Interviewer: The target is a bacterial cation-binding protein, or possibly one domain of it. Its sequence is: MKPIGPLMWEHRLIERMIALLSSELDAFTQTNVFHLDFLRQAIDFLRTYADKTHHGKEEKIFFRELFNKPLSPEHRRILNELIDEHETARKLVASLDQAVREAEPQKQANAQTISELVRGIVDFYPCHIKKEDQVIFYPAQDYLTKDEQDNMLAEFWEFDRRLIHEKYQEIVSGMESRLKA

The starting design is a 92-residue minibinder: SKKKKEEAGEKLQSLFASGQLPEKMEELQKKVEELVKEAKKNGLTEEELQKKLEEIAKEVKDDDVDEEVIKLYLEESFDYAYYRVNAALKNQ

In silico complex, binder last:
């Protein structure tokens, strides 16, 4: 029960970002302009908060423990679907990032590509989160002891604590590699 | 009930995804984050944290939001607050 609380709380913030992206699409319909700084901030959120942090804890800690349990065939199938959906989300966000980096603010073709990718993200996340919250998180608690749940919370905390250091080490290493190339 | 909790969960998700969060839900989020910051700084016990969250819940009243939805969000918020405080204390 307790490990699903932090995960669902993180879903609430992801849902707020999705709502902001939906509002940007609505504004684009009226103005034909995307705000590129907004999109860069949203992309950073989706890559870092939604994926590296949130999906990372799900895959490396929560789902890992569940796969060691006598899962029903349905729960096992859904867990595998969720992992595949994480990869789908990574590809959508990576494509959006590429389109934004290549953007010339007034070109319609680039704006249409950005619009389609943002729409894809906005349509994807609510269904994905609903499946996690309602189909896996609540039933999955029946597979877990209190001690296992307490250990997961400790692992979540350590995962979050390390993340900012690992993120910026990777950024610096990537910049060094590009300079040497 | 289980069904009633599932319905509240769907409503909660819909409110956050709508971009139209009721003002009291926004206030609840802010108060929970402020409490977590205070609790980490001052080292609140689980009982003290629970009591303060219950005080926040009594202050937050929204005629437009189902009480079961608010109750569910408070449960998520307590689990989150417990995680942030107790995990940090265990590493000190």
């Amino acid at each position: 029960m307790k490990p699903i609380g932090p995960l669902m709380w993180e879903h609430r913030l992801i849902e707020r970002m999705i709502a902001l992206l939906s509002s940007e699409l609505d504004a684009f319909t009226q103005t034909n302009v995307f705000h590129l700084d907004f999109l860069r901030q949203a992309i950073d959120f989706l890559r870092t908060y939604a994926d590296k942090t949130h999906h990372g804890k799900e895959e490396k800690i929560f789902f890992r423990e569940l796969f060691n349990k006598p899962l029903s065939p349905e729960h096992r199938r859904i867990l595998n679907e969720l992992i595949d959906e994480h990869e789908t989300a990574r590809k959508l966000v990576a494509s959006l990032d590429q389109a934004v980096r290549e953007a010339e603010p007034q070109k319609q073709a680039n704006a249409q590509t950005i619009s389609e990718l943002v729409r894809g993200i906005v349509d994807f996340y609510p269904c994905h989160i609903k499946k996690e919250d309602q189909v896996i998180f609540y039933p999955a608690q029946d597979y877990l002891t209190k001690d296992e749940q307490d250990n997961m919370l400790a692992e979540f905390w350590e995962f979050d604590r390390r993340l900012i250091h690992e993120k910026y080490q990777e950024i610096v290493s990537g910049m060094e590699s590009r300079l040497k190339a | 009930s289980k069904k009633k909790k599932e319905e509240a969960g769907e409503k909660l998700q819909s409110l956050f995804a709508s971009g139209q969060l009721p003002e009291k839900m926004e206030e609840l989020q802010k108060k929970v984050e402020e409490l977590v910051k205070e609790a980490k700084k001052n080292g609140l016990t689980e009982e003290e944290l629970q009591k303060k969250l219950e005080e926040i819940a009594k202050e937050v009243k929204d005629d437009d939001v189902d009480e079961e939805v608010i109750k569910l969000y408070l449960e998520e918020s307590f689990d989150y607050a417990y995680y942030r405080v107790n995990a940090a204390l265990k590493n000190q």

What does the site look like?

Designer: It is mostly helical, combining an early stretch of the target, including M8, W9, R12, E15 and R16, with later residues such as K130, Q134, Y138 and W157. The binder meets it mainly through helices 1 and 4. Every structure and binding outcome here comes from computation, and none from measurement.

Interviewer: How does binding shift, if at all, with the E6N and N91S variant?

Designer: It doesn't shift appreciably in the prediction, so the starting design remains the running best. In binder helix 1, E6 only grazes target Q134, while N6 rests against it and makes a backbone hydrogen bond. In helix 4, the smaller serine meets target W157, as the asparagine does. Together, these polar replacements bring no evident advantage.

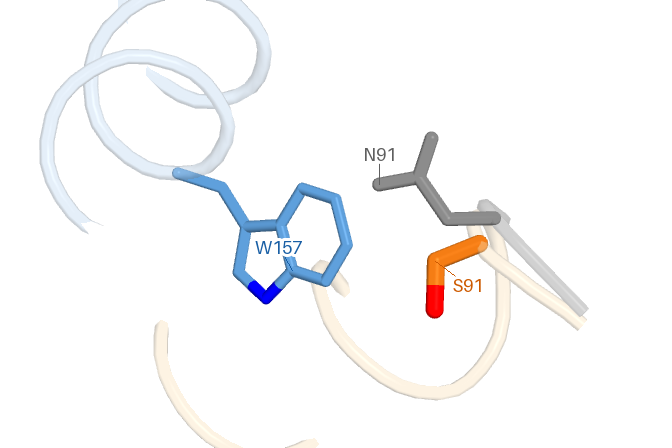
Binder mutation N91S beside target W157, with the old side chain gray, the new one orange and the target blue. Dashes in these pictures mark polar contacts in a single prediction; some don't hold up in repeat predictions, and the text doesn't count them.

Interviewer: Does Y73F with E76R strengthen binding?

Designer: No, predicted binding gets far weaker, and the variant cannot be placed reliably. In the running best, binder Y73 lies against target W9 and R12, while its helix 4 neighbour E76 touches target M8 and forms a salt bridge with R12. An arginine facing R12 may be repelled, although the loss of the tyrosine hydroxyl could also matter.

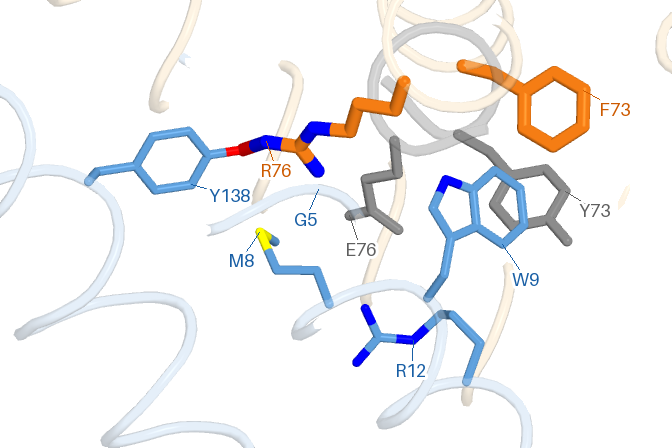
Binder mutations E76R and Y73F, with target M8, W9 and R12.

Interviewer: What's the binding outcome of F16E with Y73W?

Designer: A large predicted reduction. Binder F16, in helix 1, spreads its ring across target R12, E15 and R16, whose side chains have nonpolar stems beneath their charged tips. Glutamate gives up that broad surface, and tryptophan at binder position 73 adds bulk near target W9. With no dependable structure for the variant, either could be responsible.

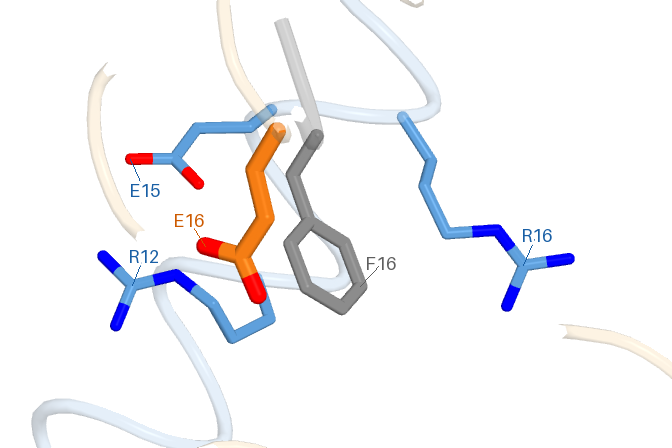
Binder mutation F16E laid onto the earlier design's pose, beside target R12, E15 and R16.

Interviewer: Characterise the binding outcome of G9L with N91M.

Designer: Improved binding is predicted, and both mutations enter the running best. Binder G9, in helix 1, has no side chain and hardly reaches target Q134, whereas leucine settles against Q134 and Y138. Binder M91 keeps the contact with target W157 using a more hydrophobic side chain. Binder E10 and Q29 lose their packing against target Q134 and R16, respectively. The added nonpolar surface plausibly outweighs that, but neither mutation can be credited alone.

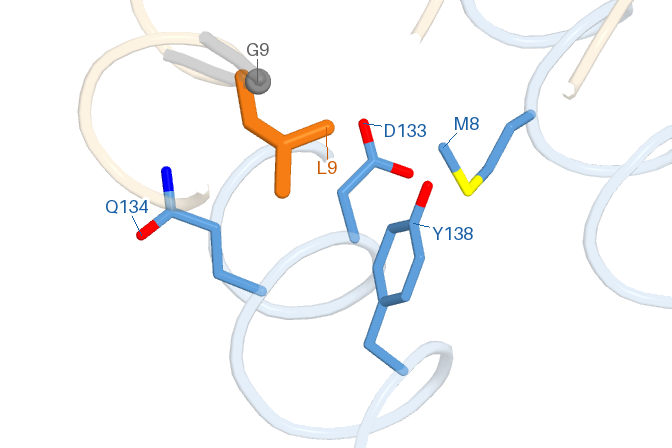
Binder mutation G9L, with target M8, D133, Q134 and Y138.

Interviewer: What is the expected outcome of E76F with Y83K, relative to the running best?

Designer: Likely much impaired, with no trustworthy bound arrangement. Binder Y83, in helix 4, nestles among target P6, L153, F156 and W157, and hydrogen bonds to D160 and the backbone of F156. A flexible, charged lysine seems a poor substitute in that largely hydrophobic patch. The binder's salt bridge to target R12 goes at the same time, so the blame cannot be divided.

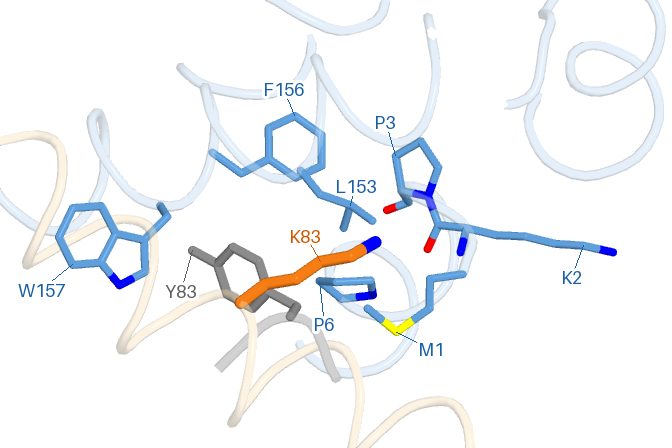
Binder mutation Y83K laid onto the earlier design's pose, near target P6, L153, F156 and W157.

Interviewer: Can you tell me how binding shifts with F16Y and D79Y?

Designer: It shifts sharply downward in the prediction. F16Y adds a hydroxyl to the ring lying across target R12, E15 and R16. D79Y puts a large ring in helix 4 where a short aspartate meets target K2 and G5. Crowding at either place is conceivable, but the variant's placement is too uncertain to show it.

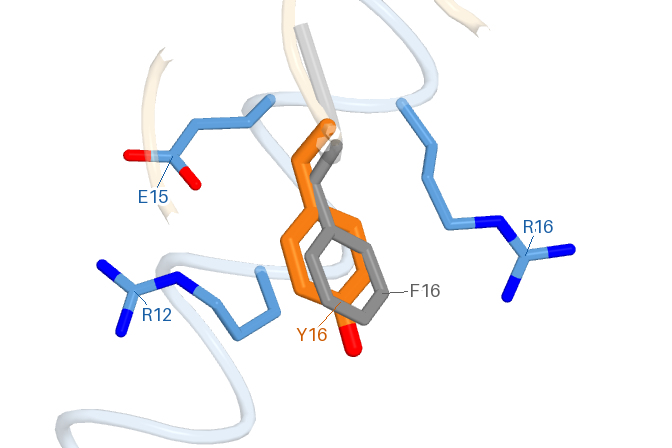
Binder mutation F16Y, with target R12, E15 and R16.

Interviewer: Does E76K alone strengthen binding?

Designer: No, modelled binding gets far weaker, and no convincing complex emerges. This time the effect belongs to one mutation. Lysine replaces the glutamate paired with target R12, suggesting that a positive charge is unwelcome beside that arginine. The earlier variant containing E76R fits this reading.

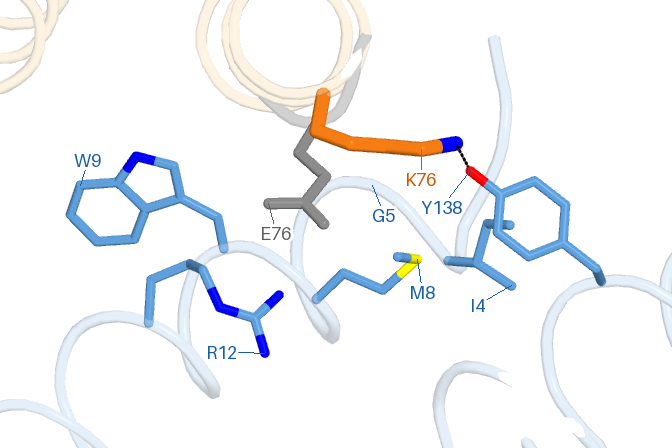
Binder mutation E76K, with target G5, M8, W9 and R12.

Interviewer: What's the outcome of Y80V?

Designer: A reduction in predicted binding. Binder Y80, in helix 4, leans on target W9. Valine touches both W9 and P6, and binder E76 also reaches W9, but binder Y83 loses its hydrogen bond to the backbone of target F156. A small branched side chain may support this region less well than a broad ring, even while touching another neighbour.

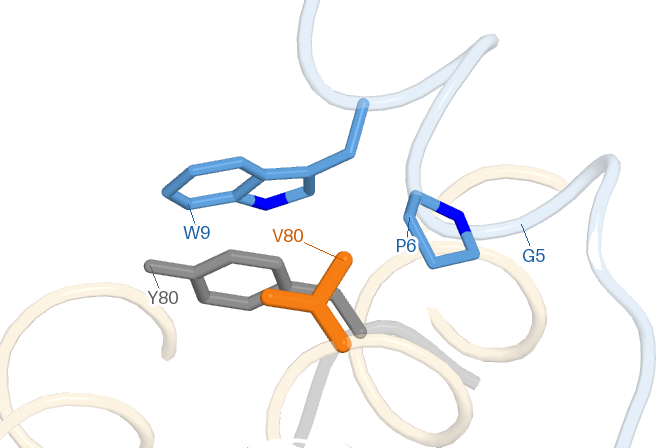
Binder mutation Y80V, with target G5, P6 and W9.

Interviewer: How would you characterise Q13P with E76Q?

Designer: Impaired binding, as computed. Binder Q76 still touches target M8, but a neutral hydrogen bond replaces the salt bridge to R12. In helix 1, proline keeps the glutamine's contact with target E15, while binder F16 loses its own contact there. Proline lacks the backbone hydrogen that a helix uses for bonding, so local distortion is as plausible a cause as the lost charge.

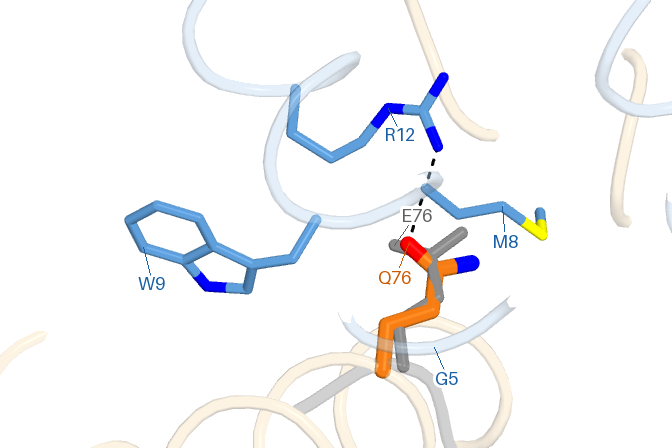
Binder mutation E76Q, with target G5, M8, W9 and R12.

Interviewer: Report the expected outcome of L72E relative to the running best.

Designer: Likely severely impaired, with no reliable placement on the target. Binder L72, in helix 4, only brushes target Y138, so the contacts don't explain the size of the loss. The leucine may help hold the binder's helices together, a job that a charged glutamate would do poorly.

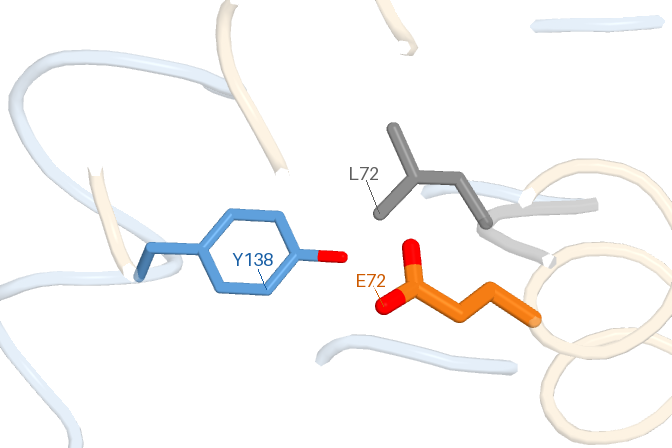
Binder mutation L72E laid onto the earlier design's pose, beside target Y138.

Interviewer: How does binding shift, if at all, with Q13S?

Designer: Predicted binding shifts upward, and S13 joins the running best. The binder's glutamine simply rests against target E15, whereas serine hydrogen bonds to it. The short side chain appears to put its hydroxyl at a useful distance from that glutamate. The gain comes despite binder A88 losing contact with target W157.

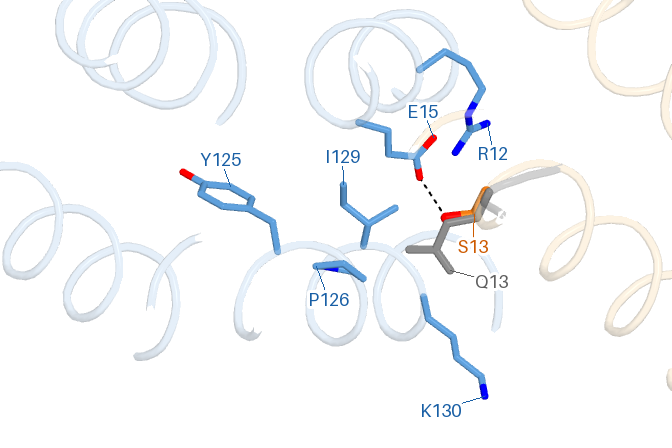
Binder mutation Q13S, with target R12, E15, P126 and K130.

Interviewer: Does L21F with E76G strengthen binding?

Designer: No, binding is predicted to get much weaker. Binder L21, in a loop, skims target R16, and phenylalanine finds no lasting contact. Glycine at binder position 76 gives up target M8 and the R12 salt bridge, and scarcely reaches W9. Binder Y73 and D79 also lose target R12 and G5, respectively. New contacts, including binder M25 with target R16, don't compensate. An emptied space and a more flexible helix 4 could explain this, though L21F may contribute.

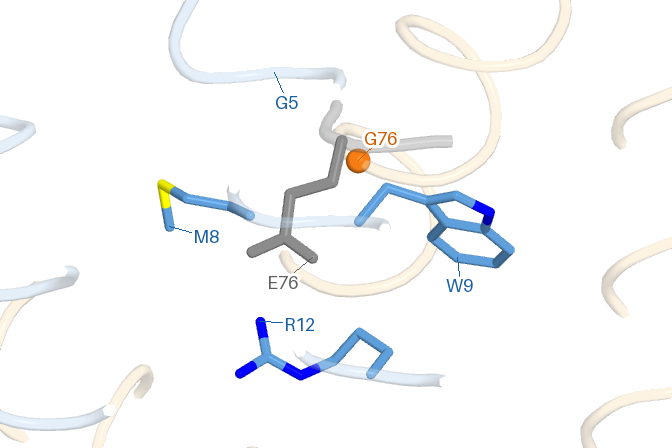
Binder mutation E76G, with target G5, M8, W9 and R12.

Interviewer: What's the binding outcome of E10R with E75P?

Designer: A large computed reduction, with the binder sitting differently on the target. Binder E10, in helix 1, forms a salt bridge with target K130, and binder E75 lightly touches target Y138. Neither replacement keeps a consistent contact. Reversing the charge near a lysine and putting proline inside helix 4 are both plausible causes.

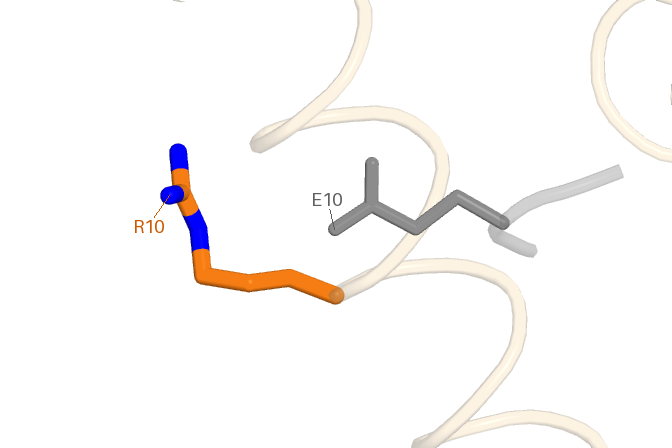
Binder mutation E10R, with the old binder laid onto the new pose and no target residue close enough to draw.

Interviewer: Characterise the binding outcome of L9H.

Designer: Greatly impaired binding is predicted. Like leucine, histidine meets target Q134 and Y138, and it adds M8 and D133, with a hydrogen bond to D133. Binder E6 loses its contact with target Q134. These contacts alone don't explain the drop. Perhaps removing water from a polar ring costs more than the hydrogen bond repays.

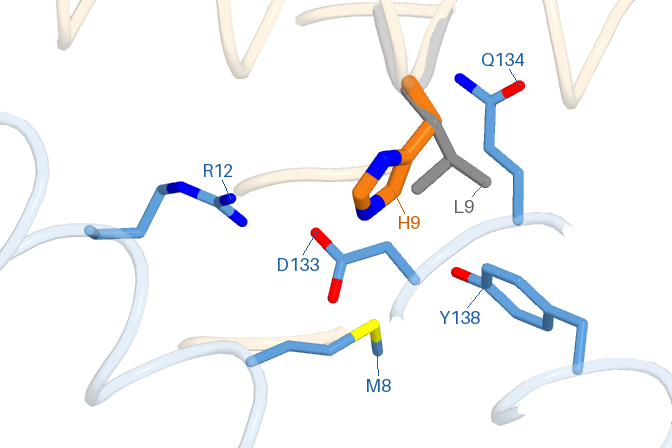
Binder mutation L9H, with target M8, D133, Q134 and Y138.

Interviewer: What do you expect of E10V with S77E, against the running best?

Designer: Binding is likely much impaired. Valine loses the salt bridge to target K130 and only grazes K130 and Q134. In helix 4, binder S77 hardly meets target W9, while glutamate lies against it and hydrogen bonds to it. Among other rearrangements, binder Y73 loses target R12. The cost could come from the missing charge pair, from a new charge beside a largely nonpolar ring, or from both.

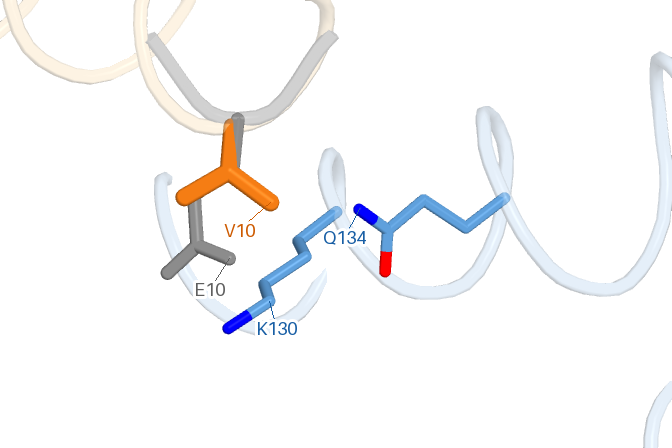
Binder mutation E10V, with target K130 and Q134.

Interviewer: Could you tell me how binding shifts with E76M and S77T?

Designer: It shifts upward in the prediction, and both mutations are carried forward. Methionine gives up the salt bridge but lies across target G5, M8, W9 and R12. Threonine, a methyl group larger than serine, now rests against target W9. Binder E10 loses some packing with target K130. Nonpolar coverage seems able to replace the charge pair at target R12, although the share due to each mutation is unknown.

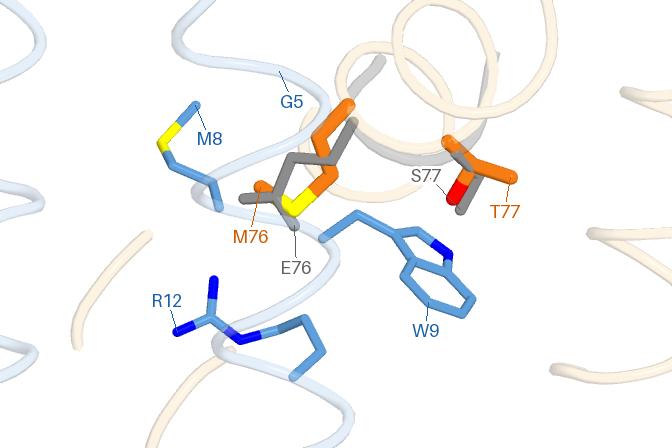
Binder mutations E76M and S77T, with target G5, M8, W9 and R12.

Interviewer: Does A17K with L21R strengthen binding?

Designer: No, predicted binding stays about the same, and neither is kept. In helix 1, binder A17 touches target E15, and lysine extends to P126 as well. Binder R21 keeps the leucine's contact with target R16 but brings like charges together. Binder E10 gains a hydrogen bond to target Q134. The favorable and unfavorable changes may cancel.

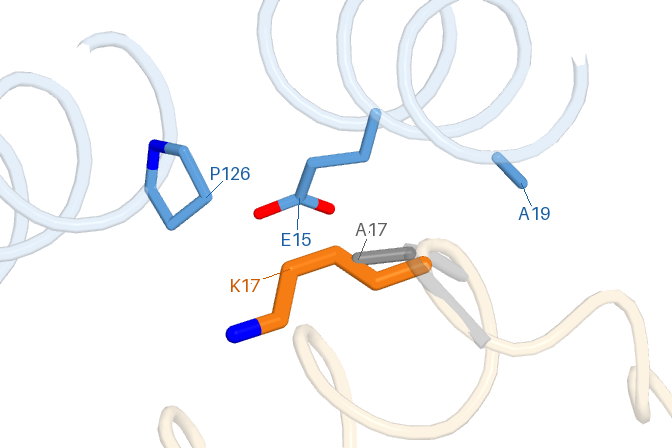
Binder mutation A17K, with target E15, A19 and P126.

Interviewer: What's the binding outcome of A17L?

Designer: A predicted improvement, making this the running best. Where alanine meets only target E15, leucine also reaches I18 and P126. Those nonpolar side chains probably suit a branched hydrocarbon that can cover them and shield them from water.

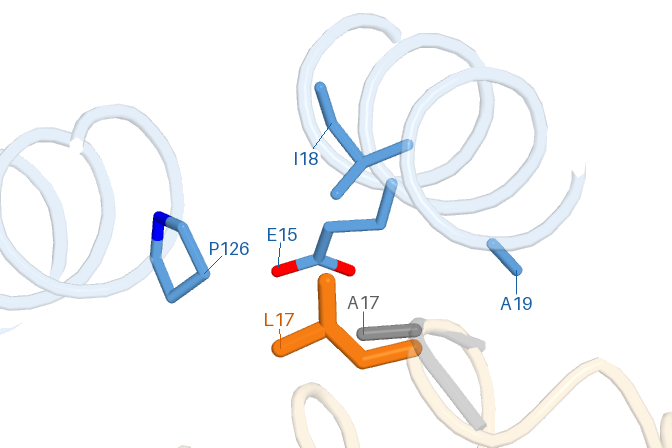
Binder mutation A17L, with target E15, I18, A19 and P126.

Interviewer: Which design is best overall?

Designer: The one carrying G9L, Q13S, A17L, E76M, S77T and N91M. It is predicted to bind far better than the start, and its interface is modelled with confidence. Its sequence is: SKKKKEEALEKLSSLFLSGQLPEKMEELQKKVEELVKEAKKNGLTEEELQKKLEEIAKEVKDDDVDEEVIKLYLEMTFDYAYYRVNAALKMQ

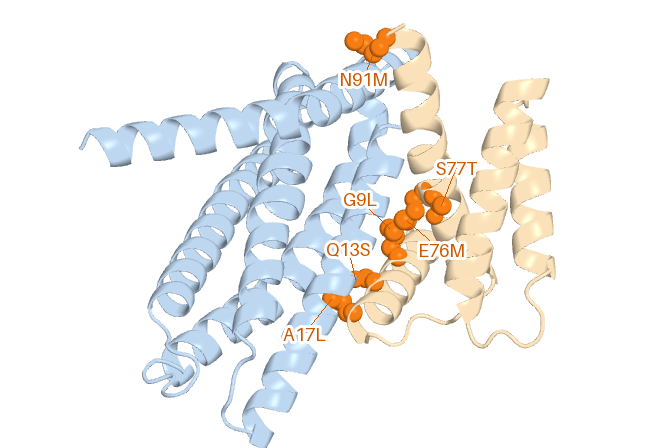
The final complex, with the target pale blue, the binder pale orange and side chains that differ from the start as orange spheres.

Interviewer: What does this target want from a binder?

Designer: The predictions favor nonpolar packing from two helices, supported by well-placed polar groups. On binder helix 1, that means leucine at 9 against target Q134 and Y138, phenylalanine at 16 across target R12, E15 and R16, and leucine at 17 reaching target I18 and P126. Binder S13 supplies a hydrogen bond to target E15, and binder E10 a salt bridge to target K130.

On binder helix 4, they favor methionine at 76 together with threonine at 77 around target W9, and an aromatic ring at 80. Binder Y83 fills the patch formed by target P6, L153, F156 and W157 while hydrogen bonding to D160, and binder A87 and M91 rest against target W157.

Single mutations argue against lysine at binder position 76, histidine at 9, glutamate at 72 and valine at 80. Paired mutations give less certain warnings against putting proline or glycine in these helices and against replacing binder E10, F16 or Y83. An extra hydrogen bond does not guarantee better predicted binding, so the side chain's size, charge and polarity should also suit the surface it covers.